Biochemist: The target is the probable flagellum biosynthesis repressor FlbT from Sinorhizobium medicae: MKSTLRISLKSGERIFVNGAVLRVDRKVAIEFLNDVTFLLENHVLQPEDATTPLRQLYFIAQMILINPEGADQSTSMFRKSIVMLVNCFRNDEVLAELKRIDGLVTQGRAFEALKAIRALYPIEDQILNAQEMTPATVEQIRKEIAPWR

The starting nanobody, numbered sequentially like the target, is: QVQLVESGGGVVQPGRSLRLSCAASGFTSGFFREGWYRQAPGKQRELVASIFGFFGGPNYADSVKGRFTISRDNSKNTMYLQMNSLKPEDTAVYYCATQKLIFLVLRQYWGQGTQVTVSS

Structural biologist: All structures and binding effects here come from computational prediction, not laboratory measurement.

Biochemist: Does I102R improve recognition of the target?

Structural biologist: Yes, predicted recognition improves. The starting nanobody has no reliable placement, whereas this candidate settles into one and becomes the template for further edits. Arg102 in CDR3 only grazes target Gln46, so its contacts don't explain the gain.

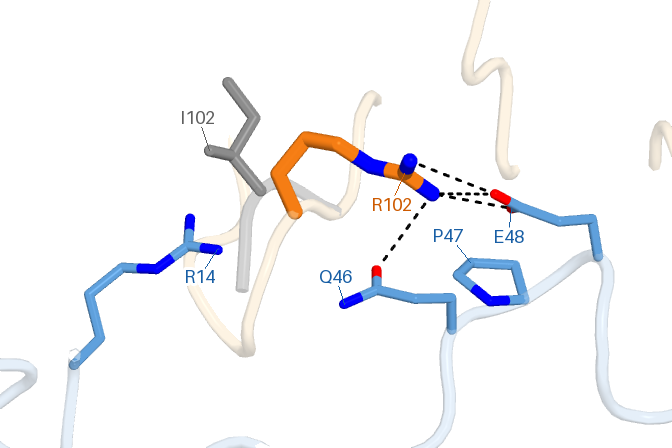
I102R near target Gln46 and Glu48, with the old side chain gray, the new orange and target residues blue. Each close-up shows one of several predicted models, with close polar atoms joined by dashes; a bond that most other predictions lack is treated as absent in the text.

Biochemist: With F55N+L104F, would binding suffer?

Structural biologist: No, predicted binding improves slightly, and both edits stay. In CDR2, Asn55 trades phenylalanine's packing for a hydrogen bond to target Ile145's backbone. As the pose shifts, Phe104 in CDR3 keeps leucine's contacts with target Phe16, Leu39 and Val44, leaves Gln62 and Ile66, and covers more of the largely hydrophobic strands. Either edit could be responsible.

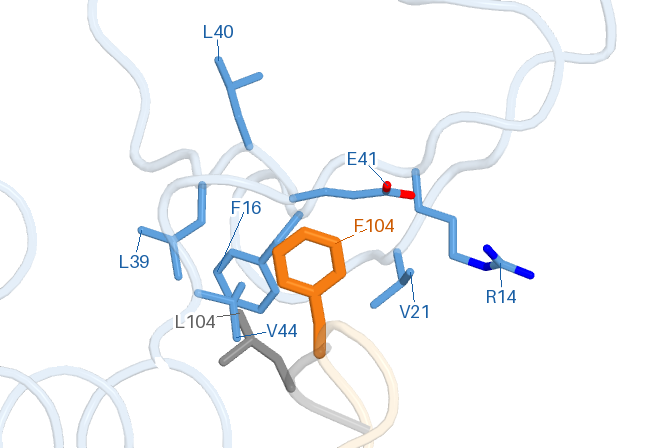
L104F beside target Phe16, Val21, Leu39 and Val44.

Biochemist: How do you rate S29E+F104L?

Structural biologist: Harmful, the prediction suggests, so the template stands. No dependable pose remains. Ser29 in CDR1 only brushes target Glu48, making Phe104's lost packing a plausible cause, though glutamate might also repel Glu48.

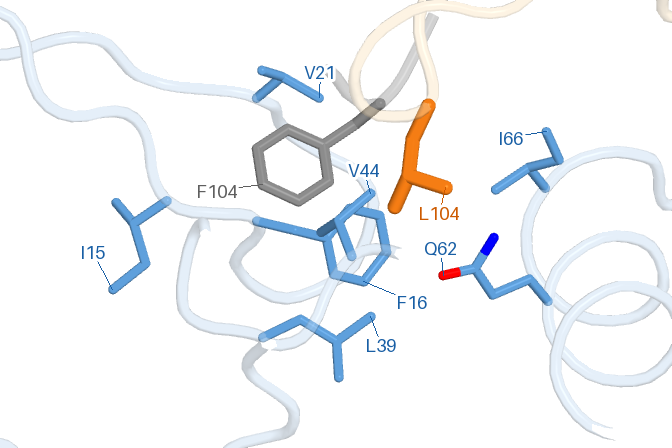
F104L among target Phe16, Leu39 and Val44.

Biochemist: Is it true that F52D+F103H leaves binding unaffected?

Structural biologist: Yes, essentially, in the model; neither edit is kept. The pose shifts, and CDR2 position 52 exchanges packing against target Pro147 and Trp148 for a hydrogen bond to Gln73 and contact with Met77. Binder His103 retains contact with target Arg14 and hydrogen-bonds to Glu41. New polar bonds may offset lost packing.

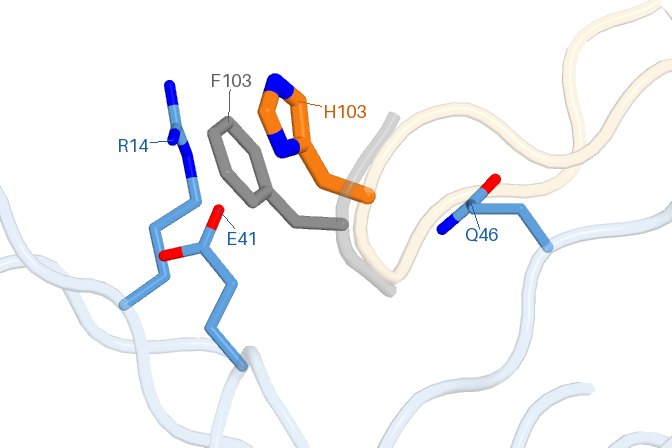
F103H near target Arg14, Glu41 and Gln46.

Biochemist: Does F54W improve recognition?

Structural biologist: No, predicted recognition probably worsens, so Phe54 stays. This CDR2 ring lies against target Ala50, Gln56, Phe59, Ile60 and Ile145. Tryptophan keeps only Phe59 and adds Met77, perhaps being too bulky for the same niche.

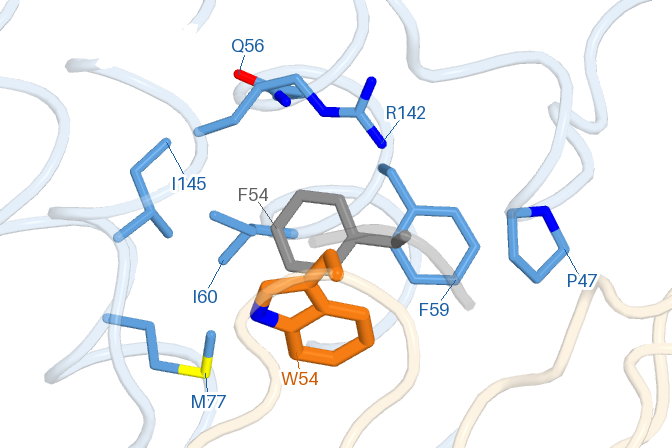
F54W among target Gln56, Phe59, Ile60 and Met77.

Biochemist: Would binding suffer with F32M+F52L?

Structural biologist: Yes, predicted binding suffers greatly, and the candidate is dropped with no reliable pose. In the template, CDR1's Phe32 meets target Phe59, Met63 and Trp148, while binder Phe52 meets target Pro147 and Trp148. Flexible aliphatic chains may replace those flat rings poorly.

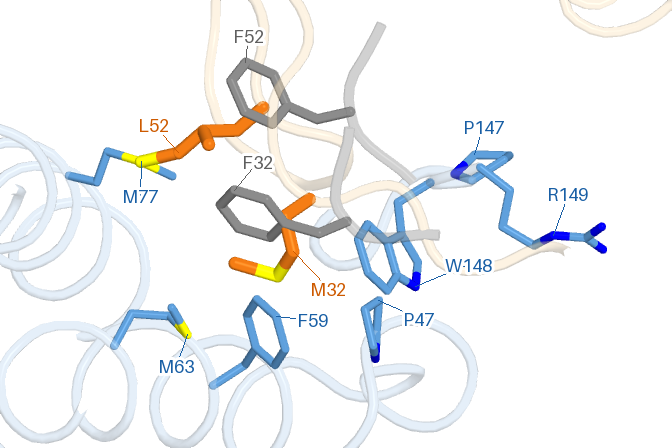
F32M+F52L near target Phe59, Met63, Pro147 and Trp148.

Biochemist: What is your rating of F52L+F104L?

Structural biologist: Very harmful, by prediction, so the template is unchanged. The binder loses its rings against target Trp148 and Phe16, and cannot be placed with confidence. Hydrophobicity alone seems insufficient, though the two effects can't be separated.

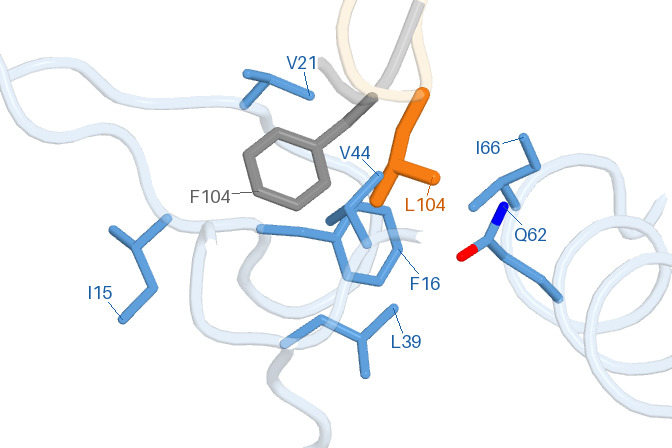
F104L beside target Ile15, Phe16 and Val21.

Biochemist: Is binding unaffected by F103K?

Structural biologist: No, modelled binding drops, and lysine is rejected. Binder Phe103 rests against target Arg14 and Glu41; lysine keeps only Arg14, where like charges may repel. Binder Phe52 and Phe54 also lose some packing.

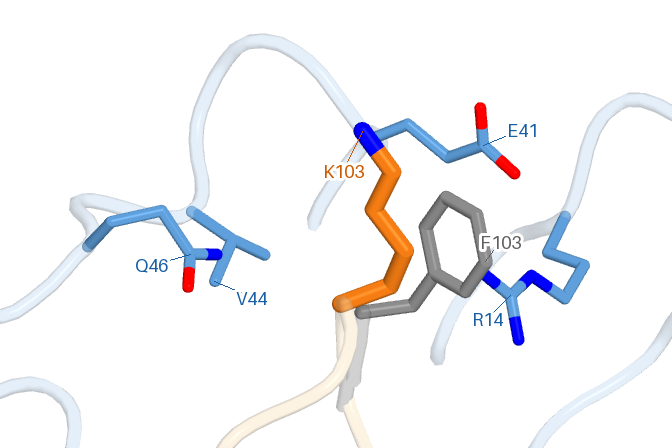
F103K near target Arg14 and Glu41.

Biochemist: Does F52I give better recognition?

Structural biologist: No, predicted recognition worsens, so Phe52 remains. This edit alone leaves no trustworthy pose, suggesting that branched isoleucine cannot reproduce the ring's fit against target Pro147 and Trp148.

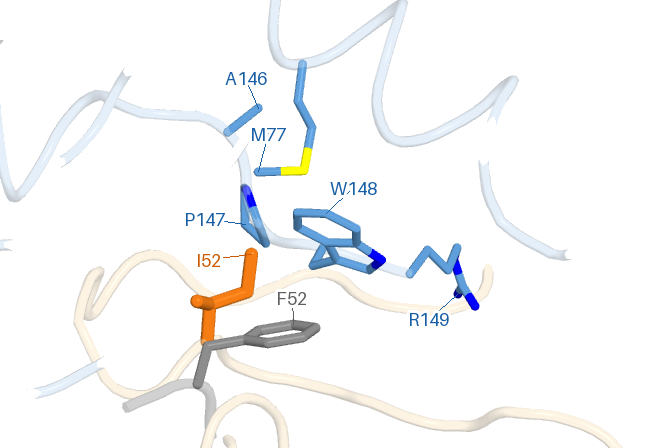
F52I beside target Pro147 and Trp148.

Biochemist: If F32Y+F54A were made, would binding suffer?

Structural biologist: No, it is expected to hold steady, and the template stays. In a shifted pose, binder Tyr32 preserves the ring's contacts and adds hydrogen bonds to target Ser74 and Trp148. Binder Ala54 loses target Gln56 and Phe59, among others, but reaches Met77 and Trp148. Gains and losses may cancel.

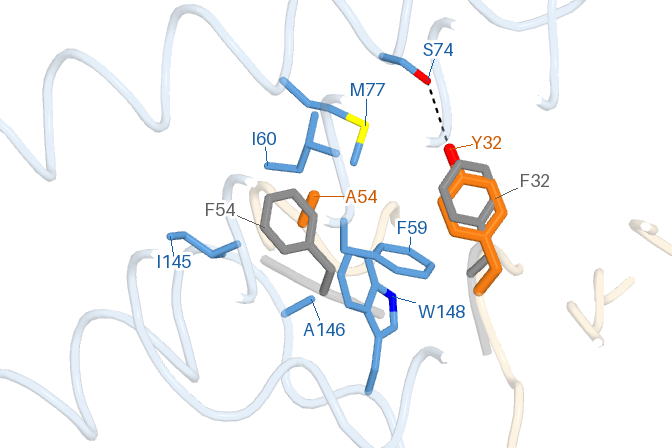
F32Y+F54A near target Phe59, Ser74 and Trp148, with the old binder overlaid on the new pose.

Biochemist: How would you rate F31I+L106I?

Structural biologist: Beneficial, according to the prediction, and both enter the template. In CDR1, Phe31 only skims target Pro47 and Glu48, whereas Ile31 engages target Trp148 through packing and a backbone hydrogen bond. In CDR3, Ile106 adds target Ile66 to leucine's Met63 and Asn67. The pose also shifts, moving binder Phe52 onto target Phe59, Ser74 and Met77, so neither edit earns sole credit.

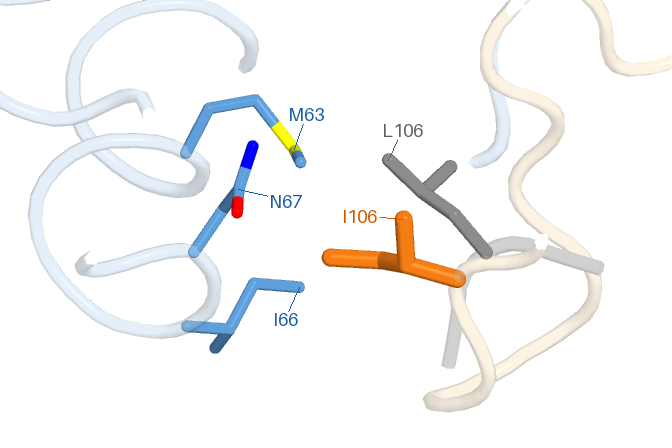
L106I beside target Met63, Ile66 and Asn67.

Biochemist: Is it true that F52W makes no difference?

Structural biologist: No, predicted binding rises, and Trp52 is kept. It retains target Phe59, Ser74 and Met77 and adds Ile60 and Met63. The larger ring plausibly covers this mostly hydrophobic helical surface more fully.

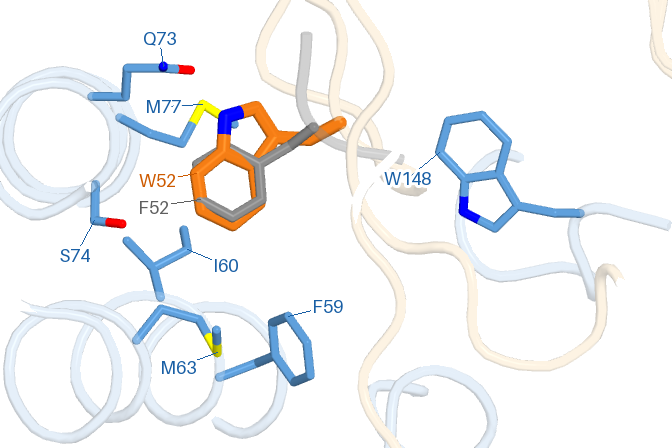
F52W among target Phe59, Ile60, Met63 and Met77.

Biochemist: Does L101F improve recognition?

Structural biologist: No, computed recognition is about the same, so the template stands. In CDR3, Leu101 touches target Pro47 and Phe59; phenylalanine adds Val44, Gln46, Gln62, Met63 and Ile66. However, binder Arg102 loses its salt bridge to target Glu48, and binder Phe103 its backbone hydrogen bond to target Gln46, possibly cancelling the benefit.

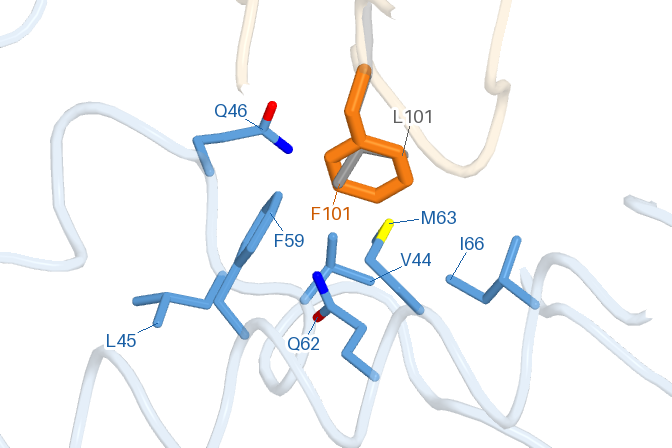
L101F among target Val44, Phe59, Met63 and Ile66.

Biochemist: Would G57R+F104W hurt binding?

Structural biologist: Yes, probably, in the model; neither is kept. In CDR2, Arg57 replaces a glycine that hardly contacts anything, reaching target Met77 and Met84 and pairing with Glu144. But binder Trp104 loses target Leu39, and binder Arg102 loses its salt bridge. Which edit costs more is unclear.

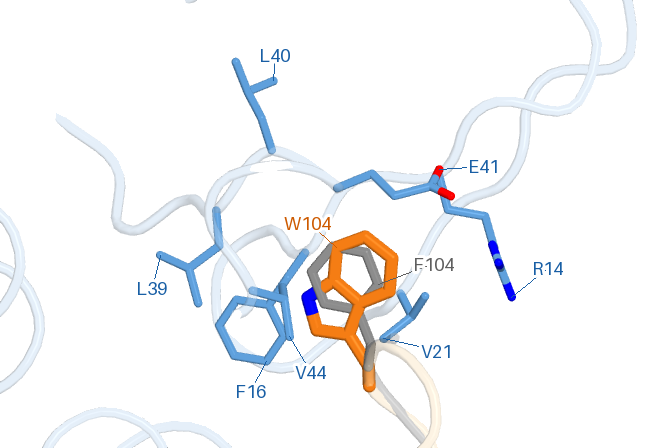
F104W beside target Phe16, Leu39 and Val44.

Biochemist: How does L101F+F103G rate?

Structural biologist: Beneficial, by prediction, and it becomes the template. Binder Phe101 again packs broadly. Gly103 gives up the ring's contact with target Arg14, but the backbone bond to Gln46 and the salt bridge to Glu48 now survive. Since L101F alone is neutral, glycine may let the loop accommodate the new ring.

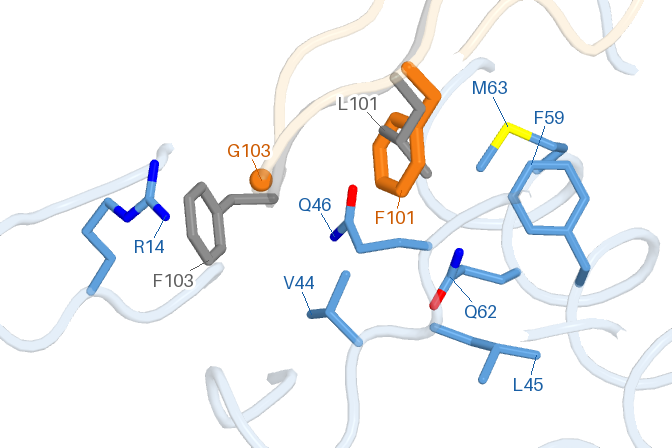
L101F+F103G near target Arg14, Gln46 and Phe59.

Biochemist: Is it true that G53T leaves binding unchanged?

Structural biologist: No, predicted binding rises, and the edit stays. In CDR2, Gly53 grazes target Pro147 and Trp148, while threonine makes no lasting target contact. Binder Asn55 gains packing against target Ile145, and binder Ile106 loses target Met63. Threonine might restrain the loop, but the contacts offer no clear explanation.

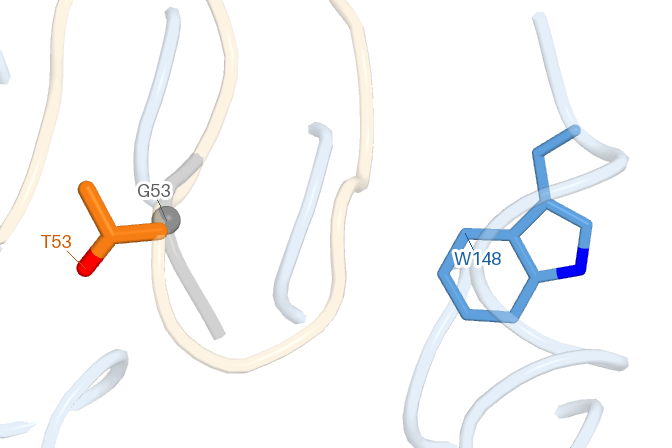
G53T near target Trp148.

Biochemist: Which candidate is best overall?

Structural biologist: The one carrying F31I+F52W+G53T+F55N+L101F+I102R+F103G+L104F+L106I, predicted to bind far better than the start, with a confidently modelled interface: QVQLVESGGGVVQPGRSLRLSCAASGFTSGIFREGWYRQAPGKQRELVASIWTFNGGPNYADSVKGRFTISRDNSKNTMYLQMNSLKPEDTAVYYCATQKFRGFVIRQYWGQGTQVTVSS

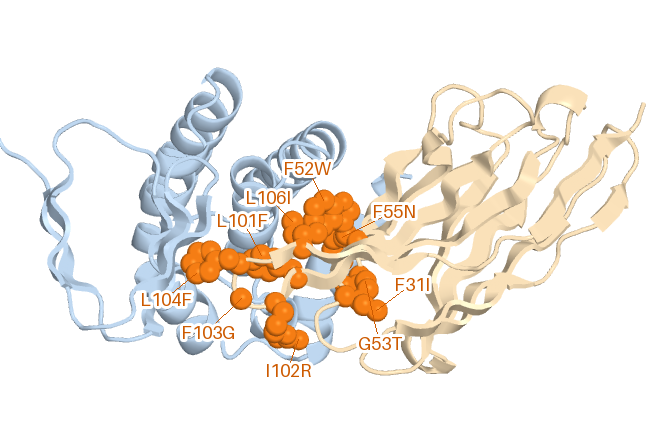
The final complex, with the target pale blue, the binder pale orange and changed side chains as orange spheres.

Biochemist: What does this target want from a binder?

Structural biologist: The predictions favor aromatic rings on two patches. Binder Phe32, Trp52, Phe54 and Phe101 surround target Phe59 on the helical surface, while binder Phe104 covers the strands around target Phe16 and Val21. Polar contacts accompany them: binder Arg102 pairs with target Glu48, binder Arg33 bonds to target Ser74, and binder Gly103's backbone bonds to target Gln46. On the binder, threonine is favored at 53, as is glycine at 103 alongside Phe101.

They disfavor lysine at 103, probably tryptophan at 54, and isoleucine at 52. Paired edits introducing leucine at 52 or 104 also fare poorly. Not every ring is indispensable, though: Asp52 and Ala54 are each tolerated with a partner edit, a shifted pose and new hydrogen bonds. Extra packing brings no predicted gain in the candidates that lose the salt bridge to target Glu48.